# Mutating a minibinder against a DUF1294 protein

The starting design is a 75-residue minibinder with two helices, and its target is a DUF1294 domain-containing protein from Betaproteobacteria. Every structure and outcome here is computed, and none has been tested by experiment.

Target: MGACSLFFAILTLAALTGKLPWPMIWLYAAASLITFVTYRIDKSAARQGSRRTPENTLHLLALMGGWPGALIAQQHLRHKSAKTSFQLVFRATVLLNCGALGLLSTQAGALRSMLATL

Starting design: GKELKKKLLKILIEMTFESFKEYMKKAEKYEEKEEEAEEKGEGEEEVAEALLEMLIAGFKFQVSFQAIFFVEHYL

Co-folded model of the target and the binder:
């Protein structure tokens, strides 16, 4: 739970300092909600023997910014949390998402600084 | 400015769509290689290579997708 709160706090701080577009926070919030609901539906399907959500779909949702919702679902619903191969790809996806976000935020700041000195 | 913004957004949208298709294709390949390796008990190098290709495609998708928001907001 602390990791998701910290992440959104960092996003808010970045937006306040002009390093992150405000719509990105909404993107992560919306994607997280969608991802959590998807994990809940997948867990219900598993219990009922219904059609499951493909793992690649869950990874795509995390990649698009839904990984905070996926983390909450893994902890609260205890779903997918023990599967090693799933966790490897999931953790890699989180790192890629954060890395891309950090890269873009850094480059946006550098560009704005350069323009300010001209 | 508005002409540059339009061109960048078009390029980014096209890149996002192409990298999405590539990611899904590489993800399917990774899943197939993982299943083959589990069945045969070998082929770990091929699984690792497929995973790397999937992750590279995923990073391309991440950057292009998120860049749309940065260009729209800041330019």
């Amino acid at each position: 739970m602390g990791a998701c709160s910290l992440f959104f706090a960092i996003l808010t701080l970045a937006a306040l300092t002009g390093k992150l577009p405000w719509p990105m926070i909404w993107l992560y919030a919306a994607a997280s909600l969608i991802t959590f609901v998807t994990y809940r539906i997948d867990k219900s399907a598993a219990r009922q023997g219904s059609r499951r959500t493909p793992e690649n779909t869950l990874h795509l949702l995390a990649l698009m910014g839904g990984w905070p919702g996926a983390l909450i679902a893994q902890q609260h619903l205890r779903h997918k949390s023990a599967k090693t191969s799933f966790q490897l790809v999931f953790r890699a996806t989180v790192l890629l998402n954060c890395g891309a976000l950090g890269l873009l935020s850094t480059q946006a700041g550098a560009l704005r600084s350069m323009l300010a000195t001209l | 400015g508005k002409e540059l913004k339009k061109k960048l957004l078009k390029i980014l949208i096209e890149m996002t769509f192409e990298s999405f298709k590539e990611y899904m294709k590489k993800a399917e390949k990774y899943e197939e290689k993982e299943e083959e390796a589990e069945e045969k008990g070998e082929g770990e190098e091929e699984v690792a290579e497929a995973l790397l290709e999937m992750l590279i495609a995923g990073f391309k998708f991440q950057v292009s997708f998120q860049a749309i928001f940065f260009v729209e907001h800041y330019l």

The binder's first helix lays F20 and Y23 against target L60, and Y30 against target V89. Its second helix crosses a largely hydrophobic surface: L55 and F59 meet target L96, F61 and F65 meet target M64, and F70 lies among target L20, P21 and L104. Within this stretch, Q62 touches target N97 and Q66 hydrogen-bonds to target Y28.

Each mutant is compared with the parent, the best design so far. Residues belong to the binder unless labelled as the target's.

## F59Q and Q66N

Q: What happens when F59Q and Q66N alter the second helix?

A: The mutant is predicted to bind worse, and the parent stays. F59 covers target L96 and A100, while Q66 hydrogen-bonds to target Y28 and the backbone of target L101. The mutant has no reliable modelled placement, so its contacts are unknown. Lost hydrophobic cover and a shorter amide are both plausible causes.

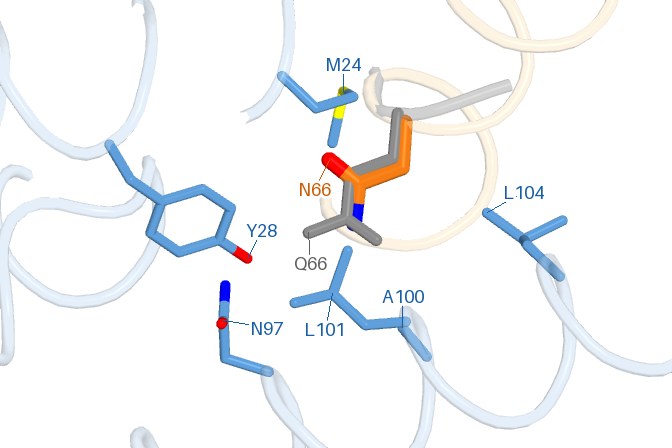
Q66N near target M24, Y28 and L101, with the old side chain gray, the new one orange and target residues blue. Dashes in these pictures mark polar contacts in a single prediction; a bond that most other predictions lack is treated as absent in the text.

## F69P, H73Y and Y74I

Q: How does the binder's far end respond to F69P, H73Y and Y74I?

A: Predicted binding is about the same, so nothing is adopted. Proline keeps the phenylalanine's contact with target M24 but trades target P23 and L27 for P21. I74 retains only target P21, losing the tyrosine's backbone hydrogen bonds. Y73 extends to target W22 and P23, which may compensate.

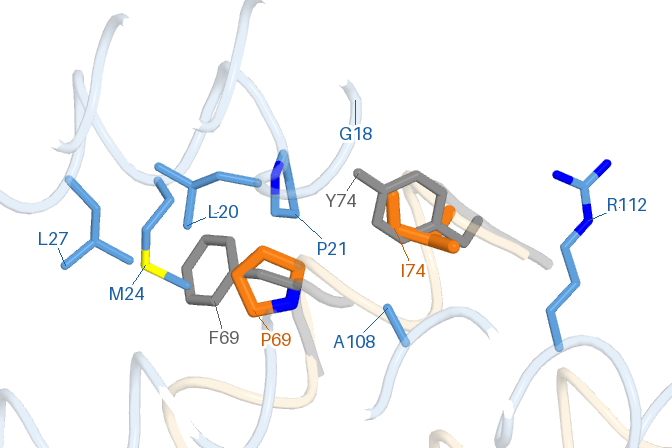
Y74I and F69P near target P21, M24 and R112.

## G1S and Q62S

Q: What do two serines, G1S and Q62S, do?

A: They bring a predicted gain, and this mutant becomes the parent. Q62 rests against target L63, L96 and N97, whereas the smaller serine hydrogen-bonds to target N97 and the backbone of target L63. A short hydroxyl may suit these polar groups amid hydrophobic neighbours. Position 1 makes no lasting contact either way, though its contribution is not tested separately.

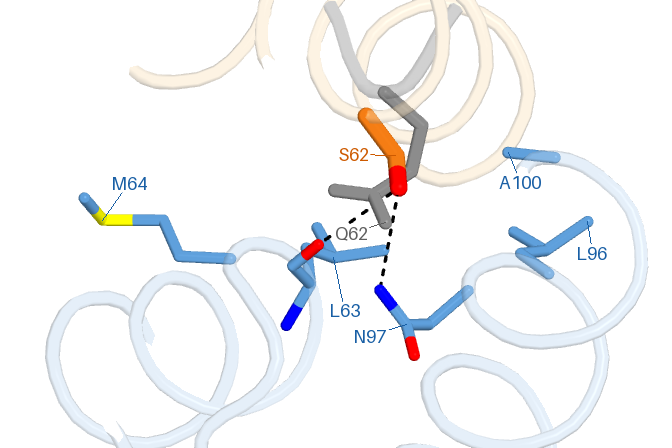
Q62S beside target L63, L96 and N97.

## V63H and F69Y

Q: How do the more polar V63H and F69Y fare?

A: There is no clear predicted change, and the parent stands. Valine touches only target A100; histidine adds target L103 and L104 and a hydrogen bond to target Q107. Y69 meets target M24 and L27 just as phenylalanine does. The extra contacts do not explain the level result.

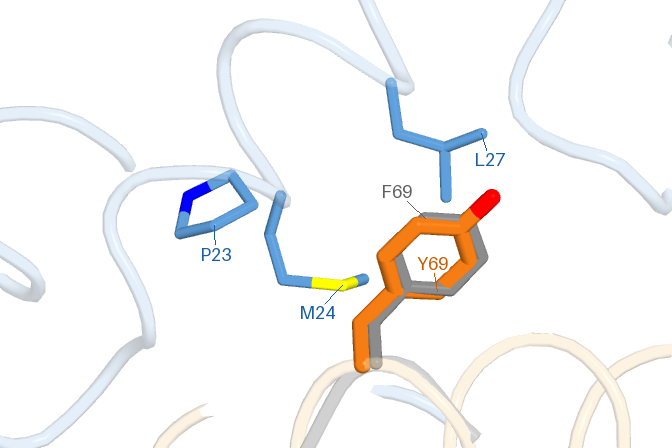
F69Y beside target P23, M24 and L27.

## Y74I and L75N

Q: What follows from Y74I and L75N in the tail?

A: The mutant is predicted to bind about as well as the parent, which is retained. Y74 hydrogen-bonds to the backbone of target G18 and L20. Isoleucine cannot, and turns toward target L111, R112 and L115, while N75 gives up the leucine's contact with target L115. New and lost contacts may balance.

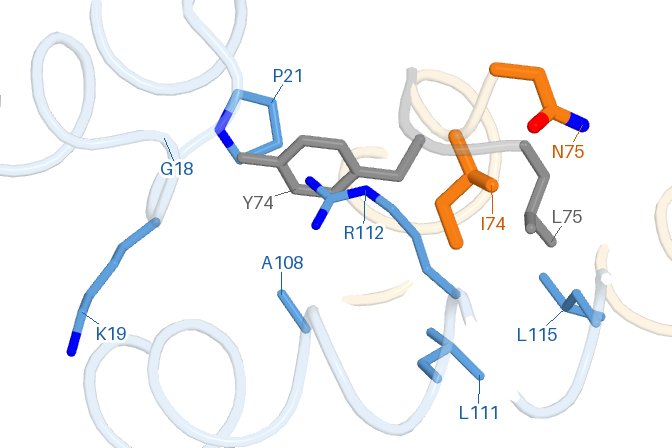
Y74I and L75N near target G18, L111, R112 and L115.

## Q66N and Y74K

Q: What is the effect of pairing Q66N with Y74K?

A: A predicted loss leaves the parent in place. N66 still touches target M24 but, being a carbon shorter, apparently cannot reach target Y28 to hydrogen-bond. K74 keeps the bond to target G18, loses that to target L20, and brings positive charge near target R112. Either mutation could be responsible.

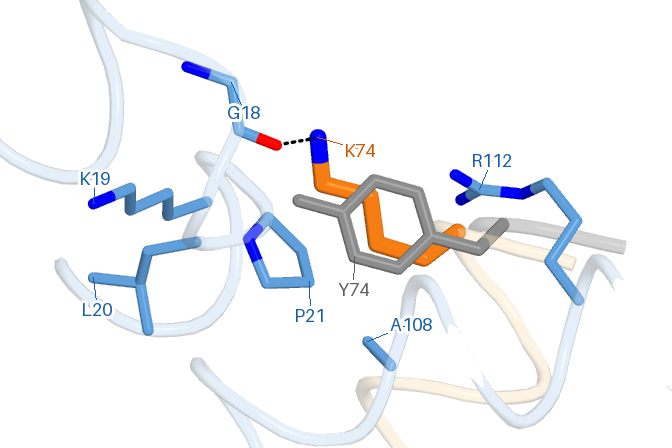
Y74K near target G18, L20, P21 and R112.

## L51V and F61L

Q: How does the second helix take the smaller L51V and F61L?

A: Predicted binding holds level, and neither is kept. Valine only grazes target V89, which leucine contacts, and L61 keeps target M64 but loses target L60. New hydrogen bonds, from Y23 to the backbone of target L60 and from E31 to target N56, may offset this.

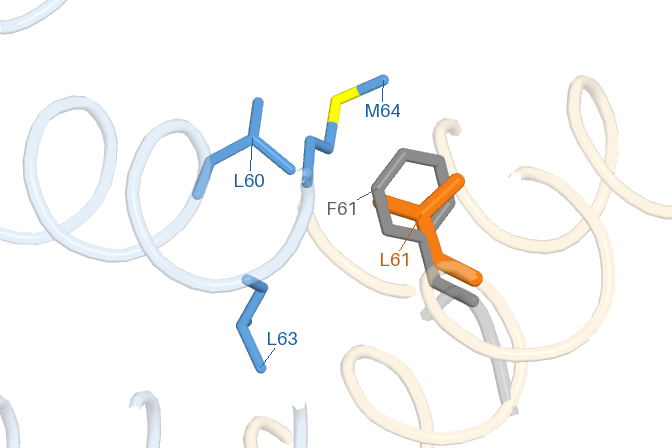
F61L beside target L60, L63 and M64.

## L51F, V63L and F70M

Q: What comes of the hydrophobic exchanges L51F, V63L and F70M?

A: The prediction is essentially unchanged, as is the parent. Position 51 moves from target V89 to L88, and the longer L63 adds target L103 and L104. Flexible M70 keeps target P21, M24 and L104 and adds L20, but loses the ring's contacts with target L101, S105 and A108. These effects may cancel.

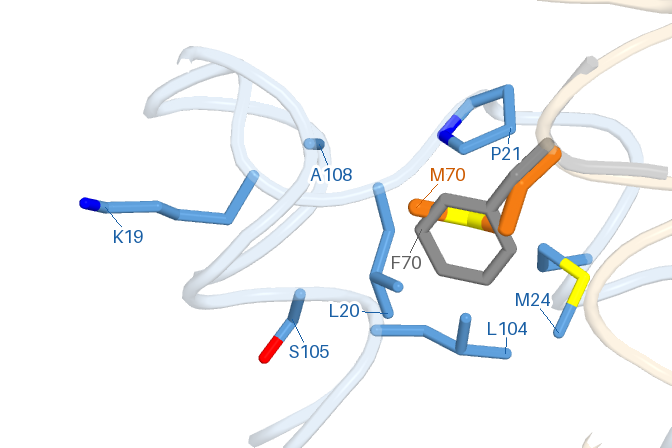
F70M among target L20, P21, M24 and L104.

## V63L, F69V and Y74F

Q: How does V63L fare alongside F69V and Y74F?

A: This mutant is predicted to bind better and replaces the parent. L63 again reaches beyond target A100 to L103 and L104, and V69 trades target L27 for P23. Lacking a hydroxyl, F74 loses the bonds to target G18 and L20, but lies against target K19, L20 and P21 and bonds to target R112 through its own backbone. Broader hydrophobic contact may explain the gain, though no single mutation can be credited.

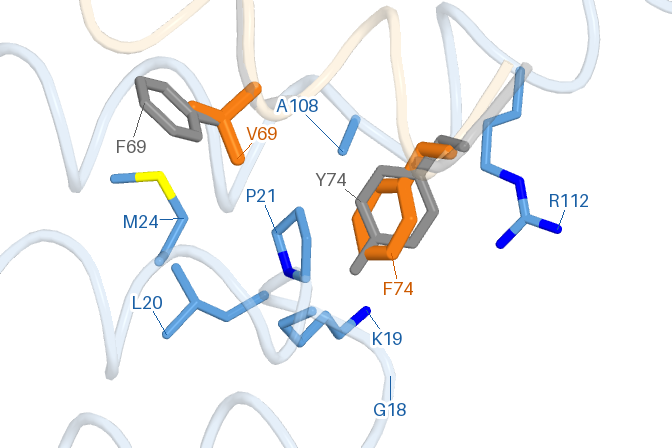
Y74F and F69V near target L20, P21, M24 and R112.

## Y23F and V69P

Q: What do Y23F and V69P do, one in each helix?

A: They make little predicted difference and are left behind. F23 loses the tyrosine's hydrogen bond to the backbone of target N56 but keeps target L60 and L63, suggesting that the ring matters more than the hydroxyl. P69 holds target M24 and drops P23.

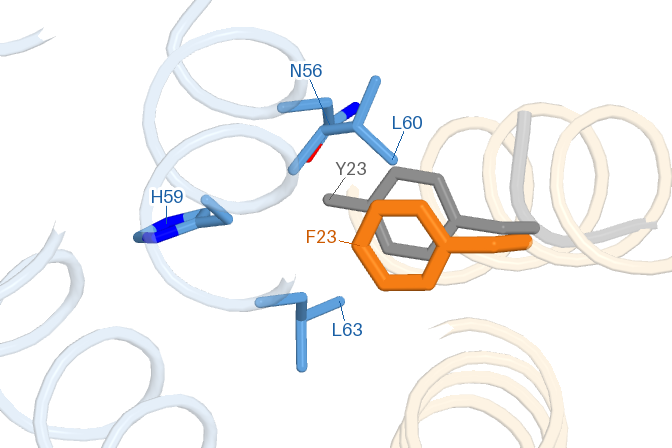
Y23F beside target N56, L60 and L63.

## E34D and L51W

Q: How does the binder respond to E34D and L51W?

A: Predicted binding is worse, so the parent continues. Either acid at 34 only brushes target S85. Tryptophan leaves target V89 for L88 and A92, while Y23 loses target N56 and E31 approaches the like-charged target E55. Since valine and phenylalanine appear in neutral mutants, tryptophan may simply be too bulky, though E34D is not excluded.

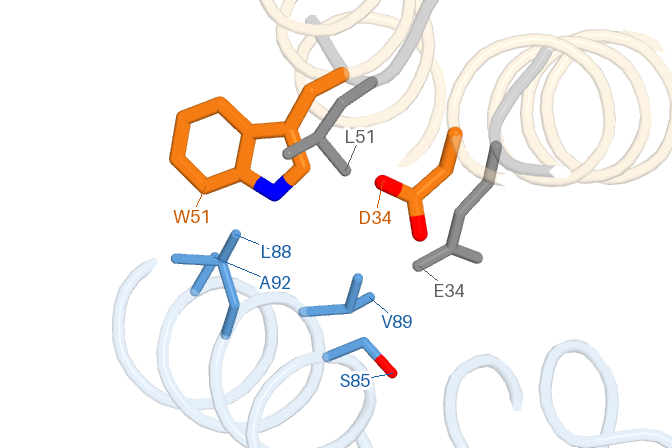
L51W and E34D near target S85, L88, V89 and A92.

## H73Y and F74I

Q: What results from H73Y with F74I?

A: The result is a predicted gain and a new parent. Y73, like histidine, meets target P23, and its larger ring may suit that proline. I74 leaves target K19, L20 and A108 and picks up target L111. Elsewhere, V71 reaches target L111, L4 target M114 and S1 target L118. The same two residues give no predicted gain in the earlier mutant with P69, so context seems to matter.

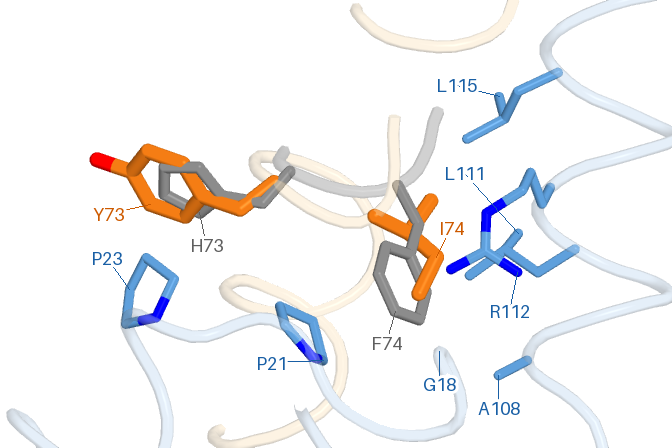
F74I and H73Y near target P21, P23, L111 and R112.

## F61I and F70Y

Q: What happens when F61I and F70Y replace two phenylalanines?

A: The predicted loss is large, and the parent is kept. I61 preserves contact with target L60 and M64. Y70 gains target A108 and a hydrogen bond to target S105, but loses target L20 and L101, and S1 and L4 lose contacts too. A hydroxyl may fit poorly in this mostly nonpolar pocket, though isoleucine's branched shape could also contribute.

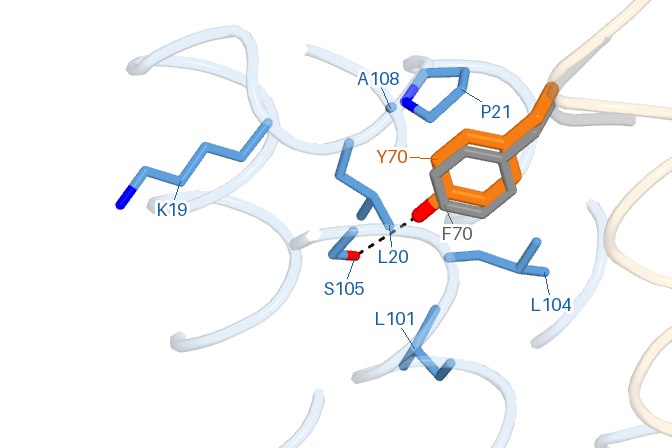
F70Y among target L20, L101, L104 and S105.

## E34K and L75N

Q: How does the charge reversal E34K fare with L75N?

A: Predicted binding improves, and both mutations carry forward. Where glutamate only skims target S85, lysine forms a salt bridge with target E55. N75 loses the leucine's contact with target L115 and scarcely meets target R112. The salt bridge is the likelier cause, although it is not isolated and E31 now also lies near target E55.

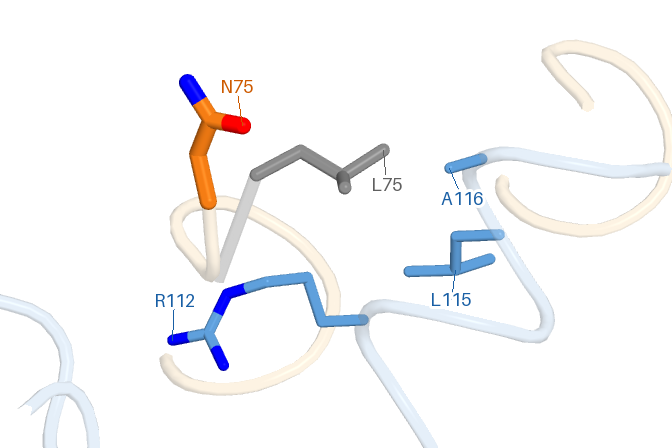
L75N near target R112, L115 and A116.

## A27K and Y30R

Q: What do the positive charges of A27K and Y30R do in the first helix?

A: The mutant is predicted to bind much worse and is dropped. K27 still touches target N56 but loses the hydrogen bond made by the alanine's backbone. R30 hardly reaches target V89, against which tyrosine rests. Long, charged side chains may be poor substitutes for a close-fitting alanine and a hydrophobic ring.

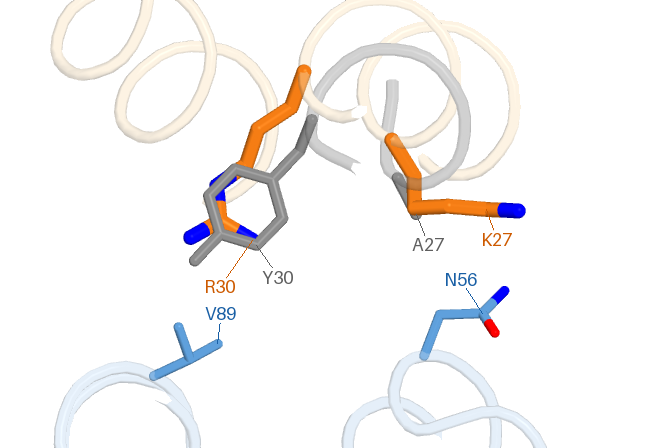
A27K and Y30R beside target N56 and V89.

## Y30D, F61M and N75M

Q: What is the combined effect of Y30D, F61M and N75M?

A: A large predicted loss leaves the parent unchanged. D30 abandons target V89 and hydrogen-bonds to target N56. M61 keeps target L60 and M64, while M75 loses the asparagine's faint touch on target R112. Both charged replacements of Y30 accompany large losses, suggesting that its ring matters, although neither is tested alone.

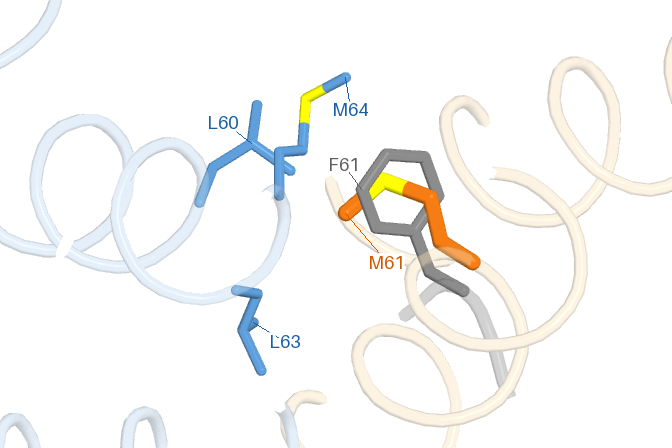
F61M beside target L60, L63 and M64.

## S62V and F70L

Q: How do the aliphatic S62V and F70L compare with the parent?

A: They give a predicted loss and are not adopted. Valine touches target L63 and N97 but cannot make the serine's hydrogen bonds. L70 keeps target P21 and L104 and adds L111, but loses target L20, M24, L101 and S105. Unsatisfied polar groups, a less filled pocket, or both may be the cause.

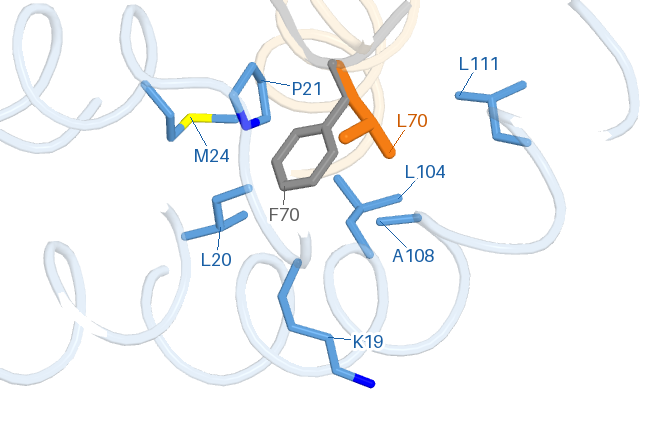
F70L among target L20, P21, M24, L104 and L111.

## V69P and Y73H

Q: What follows from V69P with Y73H?

A: Predicted binding is much worse, so the parent remains. Both positions lose target P23: proline keeps only target M24, and histidine shifts to target P21. S1, L4 and V71 also lose contacts. P69 appears in neutral mutants earlier, which points to the loss of tyrosine or to the combination, perhaps because proline disturbs the helix end.

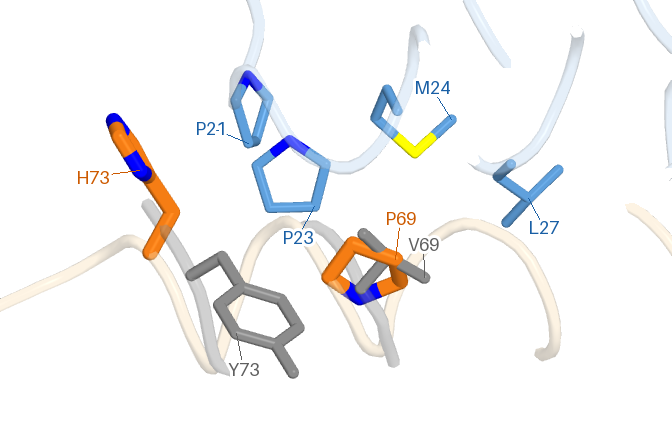
V69P and Y73H near target P21, P23 and M24.

## The resulting design

The best design overall is the E34K and L75N mutant, which also carries G1S, Q62S, V63L, F69V, H73Y and Y74I. It is predicted to bind far better than the start, with a confidently modelled interface.

Final design: SKELKKKLLKILIEMTFESFKEYMKKAEKYEEKKEEAEEKGEGEEEVAEALLEMLIAGFKFSLSFQAIVFVEYIN

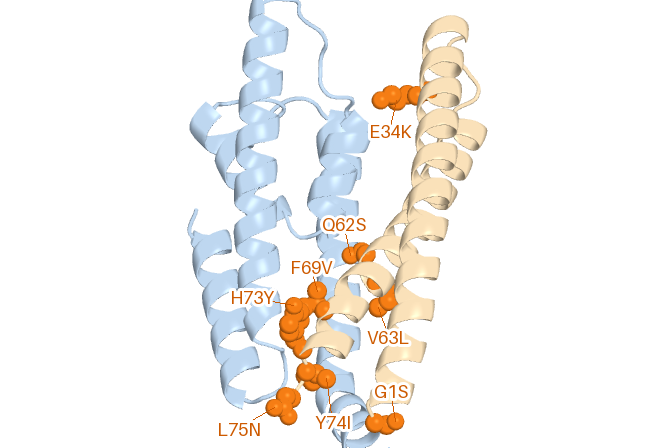
The final complex, with the target pale blue, the binder pale orange and side chains that differ from the start as orange spheres.

## What this target wants from a binder

Because the mutations come in groups, preferences at single positions are inferences. The predictions favor a broad hydrophobic face: F20 and Y23 on target L60, Y30 and L51 on target V89, L55 and F59 on target L96, F61 and F65 on target M64, and L63 on target L103 and L104. Toward the tail, they favor F70 between target P21 and L104, V69 and Y73 on target P23, and I74 by target L111.

They also favor a few well-placed polar groups: a small hydroxyl at 62 for target N97, a glutamine at 66 long enough to reach target Y28, and a positive charge at 34 for target E55.

The changes to avoid, all seen in mutants with predicted losses, are charged residues at 27, 30 or 74, tryptophan at 51, glutamine at 59, valine at 62, asparagine at 66, tyrosine or leucine at 70, and proline at 69 paired with histidine at 73 in the later design. Isoleucine and methionine at 61 are also suspect. An added hydrogen bond does not by itself bring a predicted gain, especially where hydrophobic contact is given up.